# Mutating a minibinder against a bacterial short-chain dehydrogenase

Target, a bacterial short-chain dehydrogenase: MTKIALVTGTSTGIGFATSLHLARHGYRVFAGMRNLAKADPLREAAASLPLDIVEMDVTVQASTDAAFDIARQAGPIDVLVNNAGVGAATPLELTPEEEHRAVFETNYFGAIRCIQAVLPEMRERGAGTIVNVTSMEGLMAMSNQIPYSASKWALECAGEALAHEVYRFGVRVVNIEPGVIMTDIFKNSASATRYDRESPYQPIMRRNGKMFSAGFKVGAQPDIVAETILEAIETPDYKLRWPVGDDALGMYRGRQAIADEDWVSMGDNLSDADYNGRYLQYFGIQL

Starting binder: SKEEQLKILQGLLKKLEEIQKKLKDGDENYDADEVMKYADKLEGSFLYQRLNMSGALDNSSVSIEDKLDEVEDLISMVKIFIKKLQ

Here is the predicted structure of the unmutated complex.
């Protein structure tokens, strides 16, 4: 009996790779994306695979309901992958409230909406897996990215609490925490900081940019996240959290090993040599 | 298209390399706005975000050494994406 998976946010990146990987490994996949004009690359890559593309905007209840209705025509949904998400990189002082809310609407409430759509059936069947794709920034609070980091912390919290809540029903919940993942040059984002040579936040913004540059130099591919998602679904040895990438693992372990004040004081007016040295010492990441 | 993206990245690389050469010579007489106009062509990308975070390119209070470090990082990033498209 073919297991059914629904994956959100599949036009590029992790969702794209995960949809293909699951379809190659015994799943019938429903790949949700909000803009079907972007469907052709996935459609071509999946031409011989049991994968259907469905229109799905996790921020719209009616769109979400329709996507789940389509998937259920094939049978009960065995796996939900909450991957739809948007980034934001802006200092909190400069973040419009509507931008902050929009990040949460996709990254948190969209995931909750999908969980609530699938959970009654999974509970009644006594089987199912819910996968939340969060971020290493859901394990470590990141300056200059408060809406994004906060939304991923919220989803980490919900995933952990839900895992406890539904354990007795035989429903598995896992959180996947990727580091910096190489993706297409044109990835949609909820917002971007505009260039301002006089910003009082320029040093923090520059250092945030250097973190992304370091990750892209490593060149981690979405495929490593897709492989980890499949492992998390199928392993007999349940584990709640799955950091993916040396940077994600380094931040997870390193943040736990240092005092809060060690991290906070790195926001001081440090030289690049001091900042980079501490970053390497604490997290194993060369800036 | 892929060809259009490659043309944009190659133009950006050329501009950044021109600025790098000037900075290595101690010359800060360049126009960072020419780099930032590529940001508009790259809207929706990680490189767009990185370009907008590059407030050190022509800030008069930033040393030539820090400006050069920023330009070298941007060059490295652009080369990564050029390679990905090829």
């Amino acid at each position: 009996m073919t297991k059914i998976a629904l994956v959100t946010g599949t036009s590029t990146g992790i969702g794209f790779a995960t949809s293909l990987h699951l379809a190659r490994h015994g799943y019938r996949v429903f790949a949700g994306m909000r803009n079907l004009a972007k469907a052709d690359p996935l459609r071509e890559a999946a031409a011989s695979l049991p994968l259907d593309i469905v229109e799905m905007d996790v921020t719209v209840q009616a769109s979400t309901d329709a996507a789940f209705d389509i998937a259920r025509q094939a049978g009960p949904i065995d796996v939900l992958v909450n991957n739809a998400g948007v980034g934001a990189a802006t200092p909190l002082e400069l973040t419009p409230e509507e931008e902050h809310r929009a990040v949460f609407e996709t990254n948190y409430f969209g995931a909750i909406r999908c969980i609530q759509a699938v959970l009654p059936e999974m509970r009644e069947r006594g089987a199912g897996t819910i996968v939340n794709v969060t971020s290493m920034e859901g394990l470590m609070a990141m300056s200059n990215q408060i809406p994004y980091s906060a939304s991923k912390w919220a989803l980490e919290c919900a995933g952990e609490a839900l895992a406890h809540e539904v354990y007795r029903f035989g429903v598995r919940v896992v959180n996947i925490e990727p580091g910096v993942i190489m993706t297409d040059i044109f990835k949609n984002s909820a917002s971007a900081t505009r260039y301002d040579r006089e910003s009082p936040y320029q040093p923090i913004m520059r250092r945030n940019g250097k973190m992304f540059s370091a990750g892209f130099k490593v060149g981690a591919q979405p495929d490593i996240v897709a492989e980890t998602i499949l492992e998390a679904i199928e392993t007999p040895d349940y584990k709640l959290r799955w950091p993916v990438g040396d940077d994600a693992l380094g931040m997870y372990r390193g943040r736990q090993a240092i005092a809060d004040e060690d991290w906070v004081s790195m926001g001081d007016n440090l030289s690049d040599a001091d900042y980079n040295g501490r970053y390497l010492q604490y997290f194993g990441i060369q800036l | 298209s892929k060809e259009e993206q490659l043309k944009i990245l190659q133009g950006l690389l050329k501009k950044l390399e021109e600025i790098q050469k000037k900075l290595k010579d101690g010359d800060e007489n360049y126009d960072a706005d020419e780099v930032m106009k590529y940001a508009d062509k790259l809207e929706g990308s990680f490189l767009y975000q990185r370009l907008n975070m590059s407030g050190a390119l022509d800030n008069s209070s930033v040393s030539i050494e820090d400006k050069l470090d920023e330009v070298e990082d941007l060059i490295s990033m652009v080369k990564i994406f050029i390679k990905k498209l090829q």

Structures and binding changes were computed rather than measured, and reflect how a model judged each variant's interface.

## Round 1: L51F, M77R, F81R

Modelled with the target, the L51F/M77R/F81R variant seemed a far weaker binder than the starting baseline. On binder helix 4, M77 had rested against target S213 and F216, and F81 against target I185 and F216, while L51 on helix 3 only grazed target Y195. The variant could not be placed reliably, but two charged arginines probably suited this largely nonpolar patch poorly.

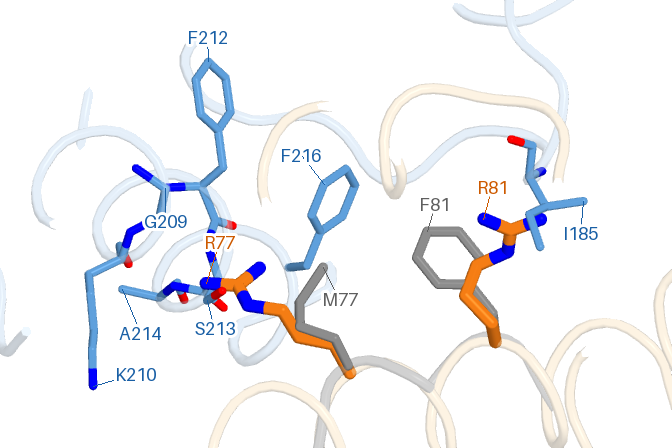
M77R and F81R on the earlier pose near target I185, S213 and F216, with old side chains gray, new ones orange and target residues blue. In every panel, a dashed line is a polar contact in that particular model; only those that persist from model to model count as bonds in the text.

## Round 2: E43D, D69E, I80K

Next to the baseline, E43D/D69E/I80K was predicted to bind worse. Binder E43 had brushed target F186, D69 had paired with target K210, and I80 had lain against target M182, F216 and K217. No dependable pose emerged, though lysine at 80 may have both lost nonpolar packing and repelled target K217.

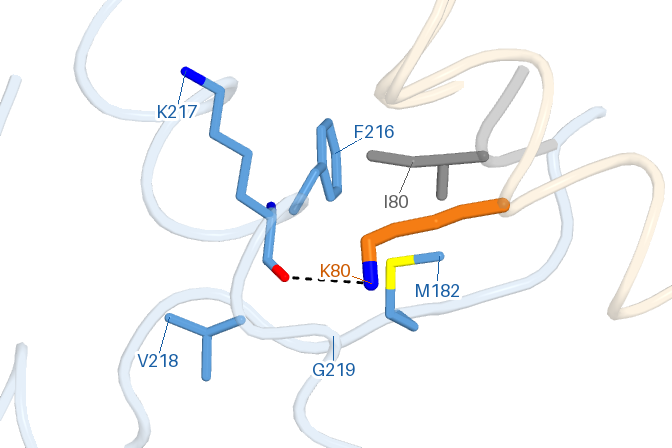
I80K beside target M182, F216 and K217.

## Round 3: E70D

For E70D, the predicted verdict was neutral, and the baseline stood. The shorter acid on helix 4 kept its contact with target R206 and formed salt bridges to target R206 and K210. Extra ion pairs thus did not guarantee a gain.

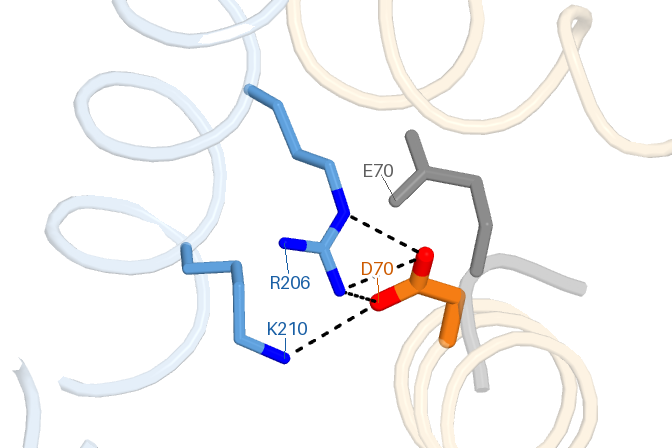
E70D beside target R206 and K210.

## Round 4: M53A, D66Q, M77I

Built from the baseline, M53A/D66Q/M77I was the stronger predicted binder and replaced it. On helix 3, M53 had touched target G209, whereas A53 met target M205 and hydrogen-bonded through its backbone to target Q202. Q66 removed a negative charge near target D272, plausibly easing repulsion. I77 stayed on target S213 and exchanged target F216 for K217. No single mutation could be credited.

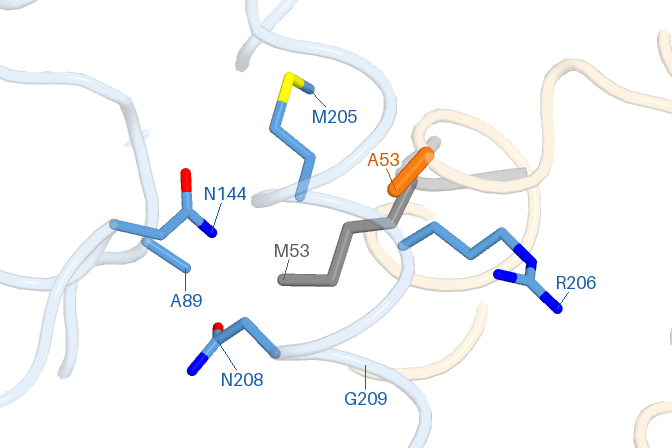
M53A among target M205, R206 and G209.

## Round 5: Q5L, Q66D, I77M

In the model, Q5L/Q66D/I77M seemed to bind less strongly than the baseline. On helix 1, L5 lost glutamine's contact with target F186. D66 made no lasting contact, and M77 returned to target F216 in place of K217. Either reversion, or the change at position 5, could have been responsible.

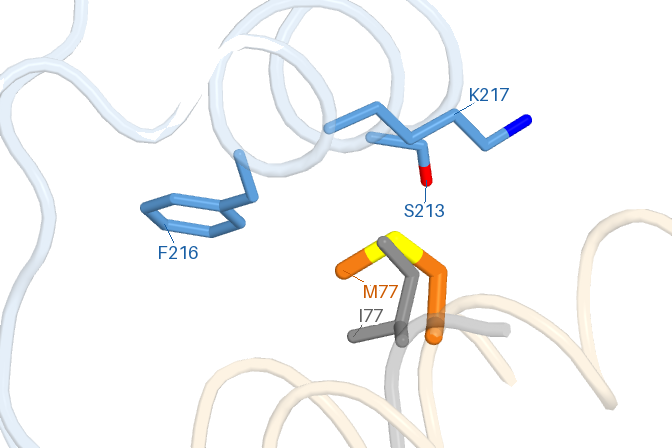
I77M beside target S213, F216 and K217.

## Round 6: K41G, S45G, Q66D

The K41G/S45G/Q66D variant, modelled in complex, appeared a weaker binder. On helix 3, S45 had leaned on target I185 and F186, which G45 only skimmed. G41 lost a faint contact with target F186, and D66 put an acid near target D272 again. The glycines may also have loosened their helices.

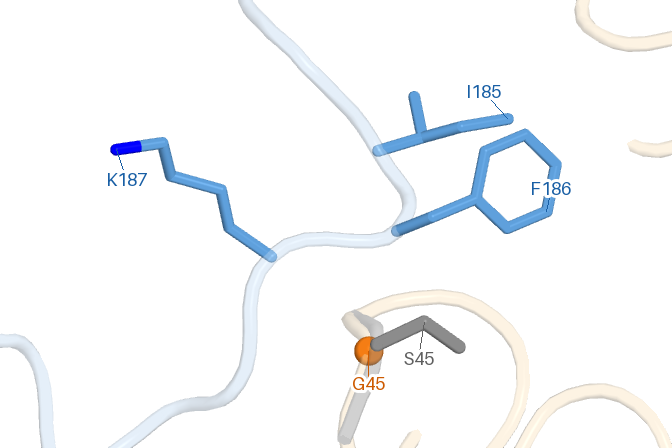
S45G beside target I185, F186 and K187.

## Round 7: R50N, Q66M, D73L

Compared with the baseline, R50N/Q66M/D73L was predicted to bind far worse. Binder R50 and D73 had both hydrogen-bonded to target S213, and D73 had formed a salt bridge with target K217, while Q66 scarcely reached target R206. The model found no reliable pose, perhaps because those polar links were disrupted.

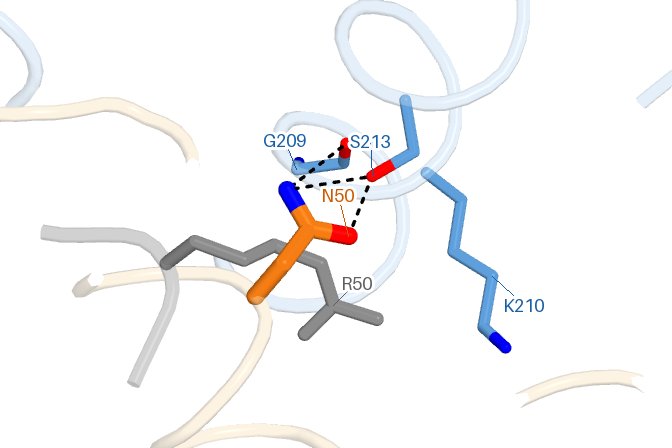
R50N near target G209, K210 and S213.

## Round 8: N52S, E70R, D73G

The computed verdict on N52S/E70R/D73G was a large loss. Binder N52 had sat against target Y195, while E70 and D73 had paired with target R206 and K217. The variant's placement was uncertain, but removing two acids and adding arginine probably left helix 4 mismatched to this positive surface.

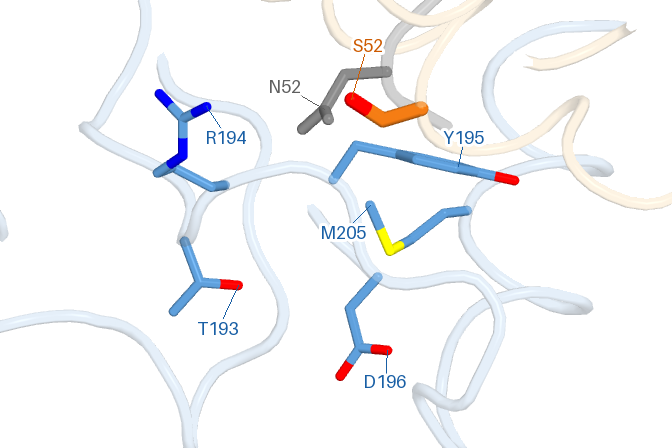
N52S near target T193, R194 and Y195.

## Round 9: D40E, E70D, L74I

Made from the baseline, D40E/E70D/L74I was predicted to be the stronger binder and was carried forward. Neither E40 nor I74 steadily touched the target, and D70 kept the salt bridge to target R206. Elsewhere, binder G44 gained a backbone hydrogen bond with target S189, while F46 lost one with target I185. These contacts did not clearly explain the gain.

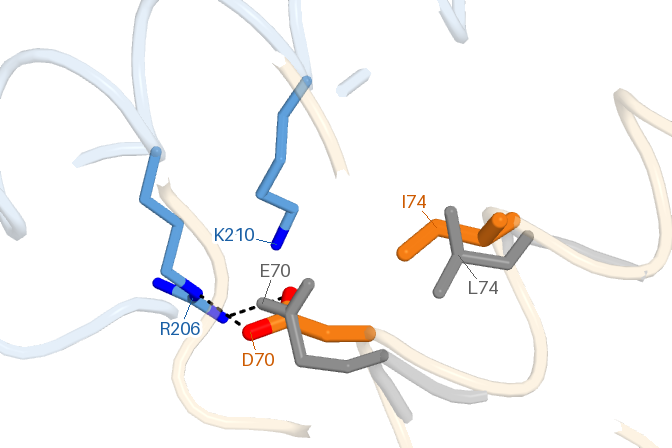
E70D and L74I, shown with target R206 and K210.

## Round 10: M36E, F46N, K84W

It seemed from the prediction that M36E/F46N/K84W bound less strongly than the baseline. On helix 3, F46 had nestled against target G209, F212 and F216, of which N46 reached only F216. Losing the ring plausibly outweighed E36's new salt bridge to target R197 and W84's fuller contact with target M182.

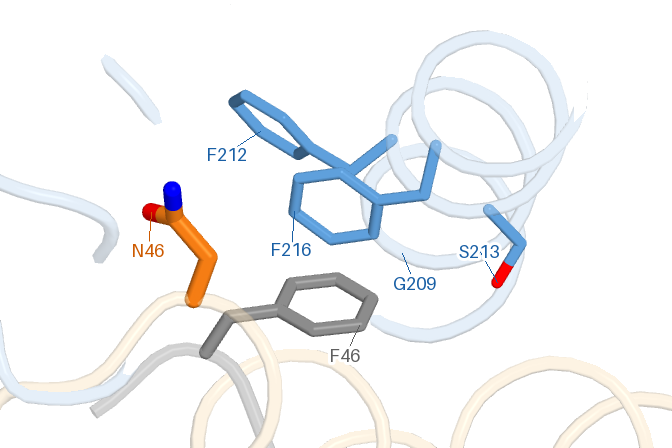
F46N beside target G209, F212 and F216.

## Round 11: Q66E, D69W, I77Y

Modelled against the target, Q66E/D69W/I77Y looked a much weaker binder. Binder D69 had formed salt bridges with target R206 and K210, whereas W69 merely lay against K210. E66 paired with target R206 but approached the like-charged target D272, and Y77 touched target F216 instead of K217. Poorer charge matching and added bulk were both possible causes.

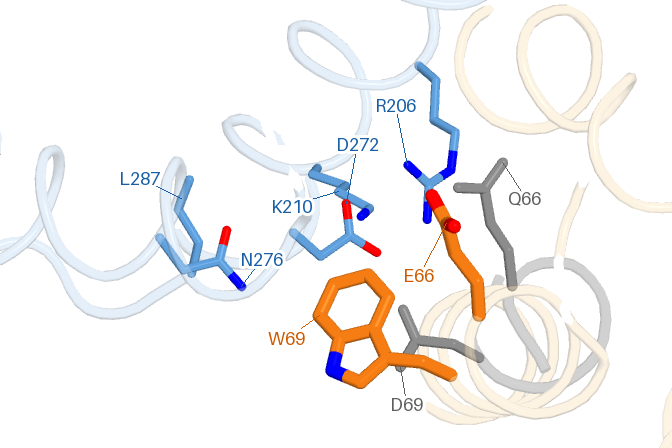
D69W and Q66E near target R206, K210 and D272.

## Round 12: Q49L, S76E, K84A

Next to the baseline, Q49L/S76E/K84A was predicted to bind better, and all three mutations were kept. On helix 4, E76 turned a glancing contact with target K217 into a salt bridge. Position 49 left target Y195, and both L49 and A84 touched the target only lightly. Binder G44 and S45 gained hydrogen bonds to the target's K187–S189 loop. Together, the new polar links may have outweighed lost packing around target F186.

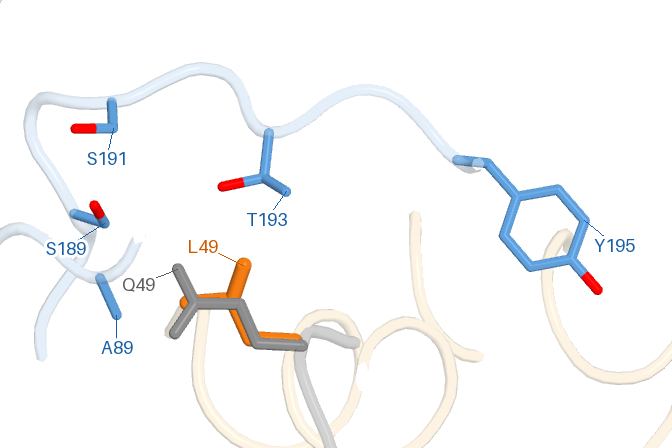
Q49L among target A89, S189 and Y195.

## Round 13: E43F, E76K, I80Q

For E43F/E76K/I80Q, the prediction was a heavy loss. Reversing the charge at binder position 76 removed the salt bridge to target K217. Q80 also stopped packing against K217, although it hydrogen-bonded to the target's F216 backbone. F43 reached target A192–R194, while binder G44 and S45 lost their recently gained hydrogen bonds. The new contacts apparently did not compensate.

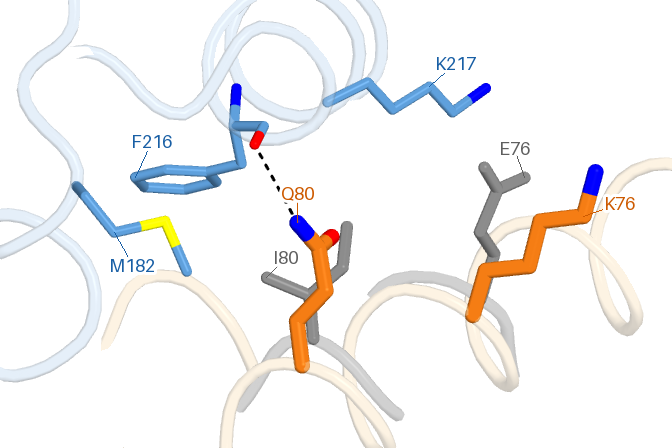
I80Q and E76K beside target M182, F216 and K217.

## Round 14: R50K, A53I, F81A

Derived from the baseline, R50K/A53I/F81A was the weaker predicted binder. The pose shifted, with K50 meeting target T193 rather than G209 and S213. I53 lost contact with target M205, and A81 retained little of phenylalanine's hold on target I185 and F186. Position 53 may have had little room for a larger side chain.

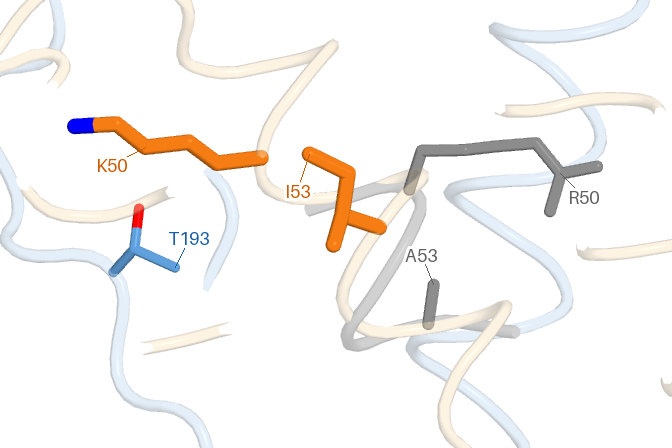
R50K and A53I with target T193, the old binder overlaid on the new pose.

## Round 15: F46L, S54N, I80M

In the model, F46L/S54N/I80M seemed to bind far less strongly than the baseline. Binder F46 had engaged target I185, F212 and F216, but L46 held no steady contact, suggesting that nonpolar character alone was insufficient there. N54 lost a slight touch on target Q202, and M80 exchanged target M182 for F216.

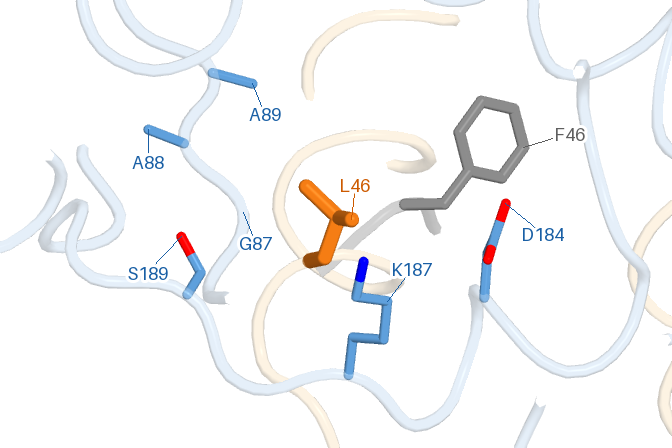
F46L near target A89, K187 and S189, the old binder overlaid on the new pose.

## Round 16: G55N

The G55N variant, modelled in complex, appeared a stronger binder and became the baseline. Glycine in this binder loop had made no lasting contact, whereas asparagine hydrogen-bonded to target Q202 and rested against target R206. This lone mutation earned the credit, probably through its added reach, although other contacts rearranged and binder R50 lost its hydrogen bond to target S213.

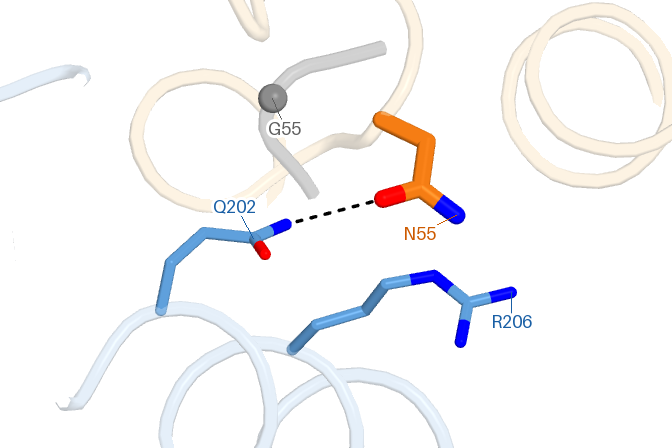
G55N beside target Q202 and R206, the old binder overlaid on the new pose.

## The resulting design

The round 16 variant was the best overall, predicted to bind far better than the start. It carried D40E, Q49L, M53A, G55N, D66Q, E70D, L74I, S76E, M77I and K84A.

Final binder: SKEEQLKILQGLLKKLEEIQKKLKDGDENYDADEVMKYAEKLEGSFLYLRLNASNALDNSSVSIEQKLDDVEDIIEIVKIFIKALQ

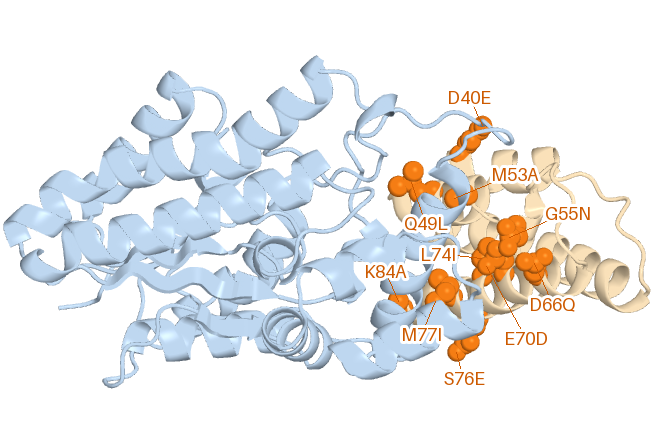
The whole final complex, with the target pale blue, the binder pale orange and side chains differing from the start as orange spheres.

## What this target wanted

The predictions favored aromatic side chains at binder positions 46 and 81, and isoleucines at 77 and 80, covering the target around M182, I185, F212, F216 and K217. They also favored acids along helix 4, with D70 facing target R206, and D73 and E76 facing target K217. A small residue at 53 and asparagine at 55 suited the target's Q202–R206 stretch, while binder G44 and S45 held its K187–S189 loop.

Most mutations came in groups, so individual preferences remained inferences. The predictions disfavored variants that removed the rings at binder positions 46 or 81, put charged or strongly polar groups at 77 or 80, stripped the acids from 69, 70, 73 or 76, or placed an acid at 66, near target D272.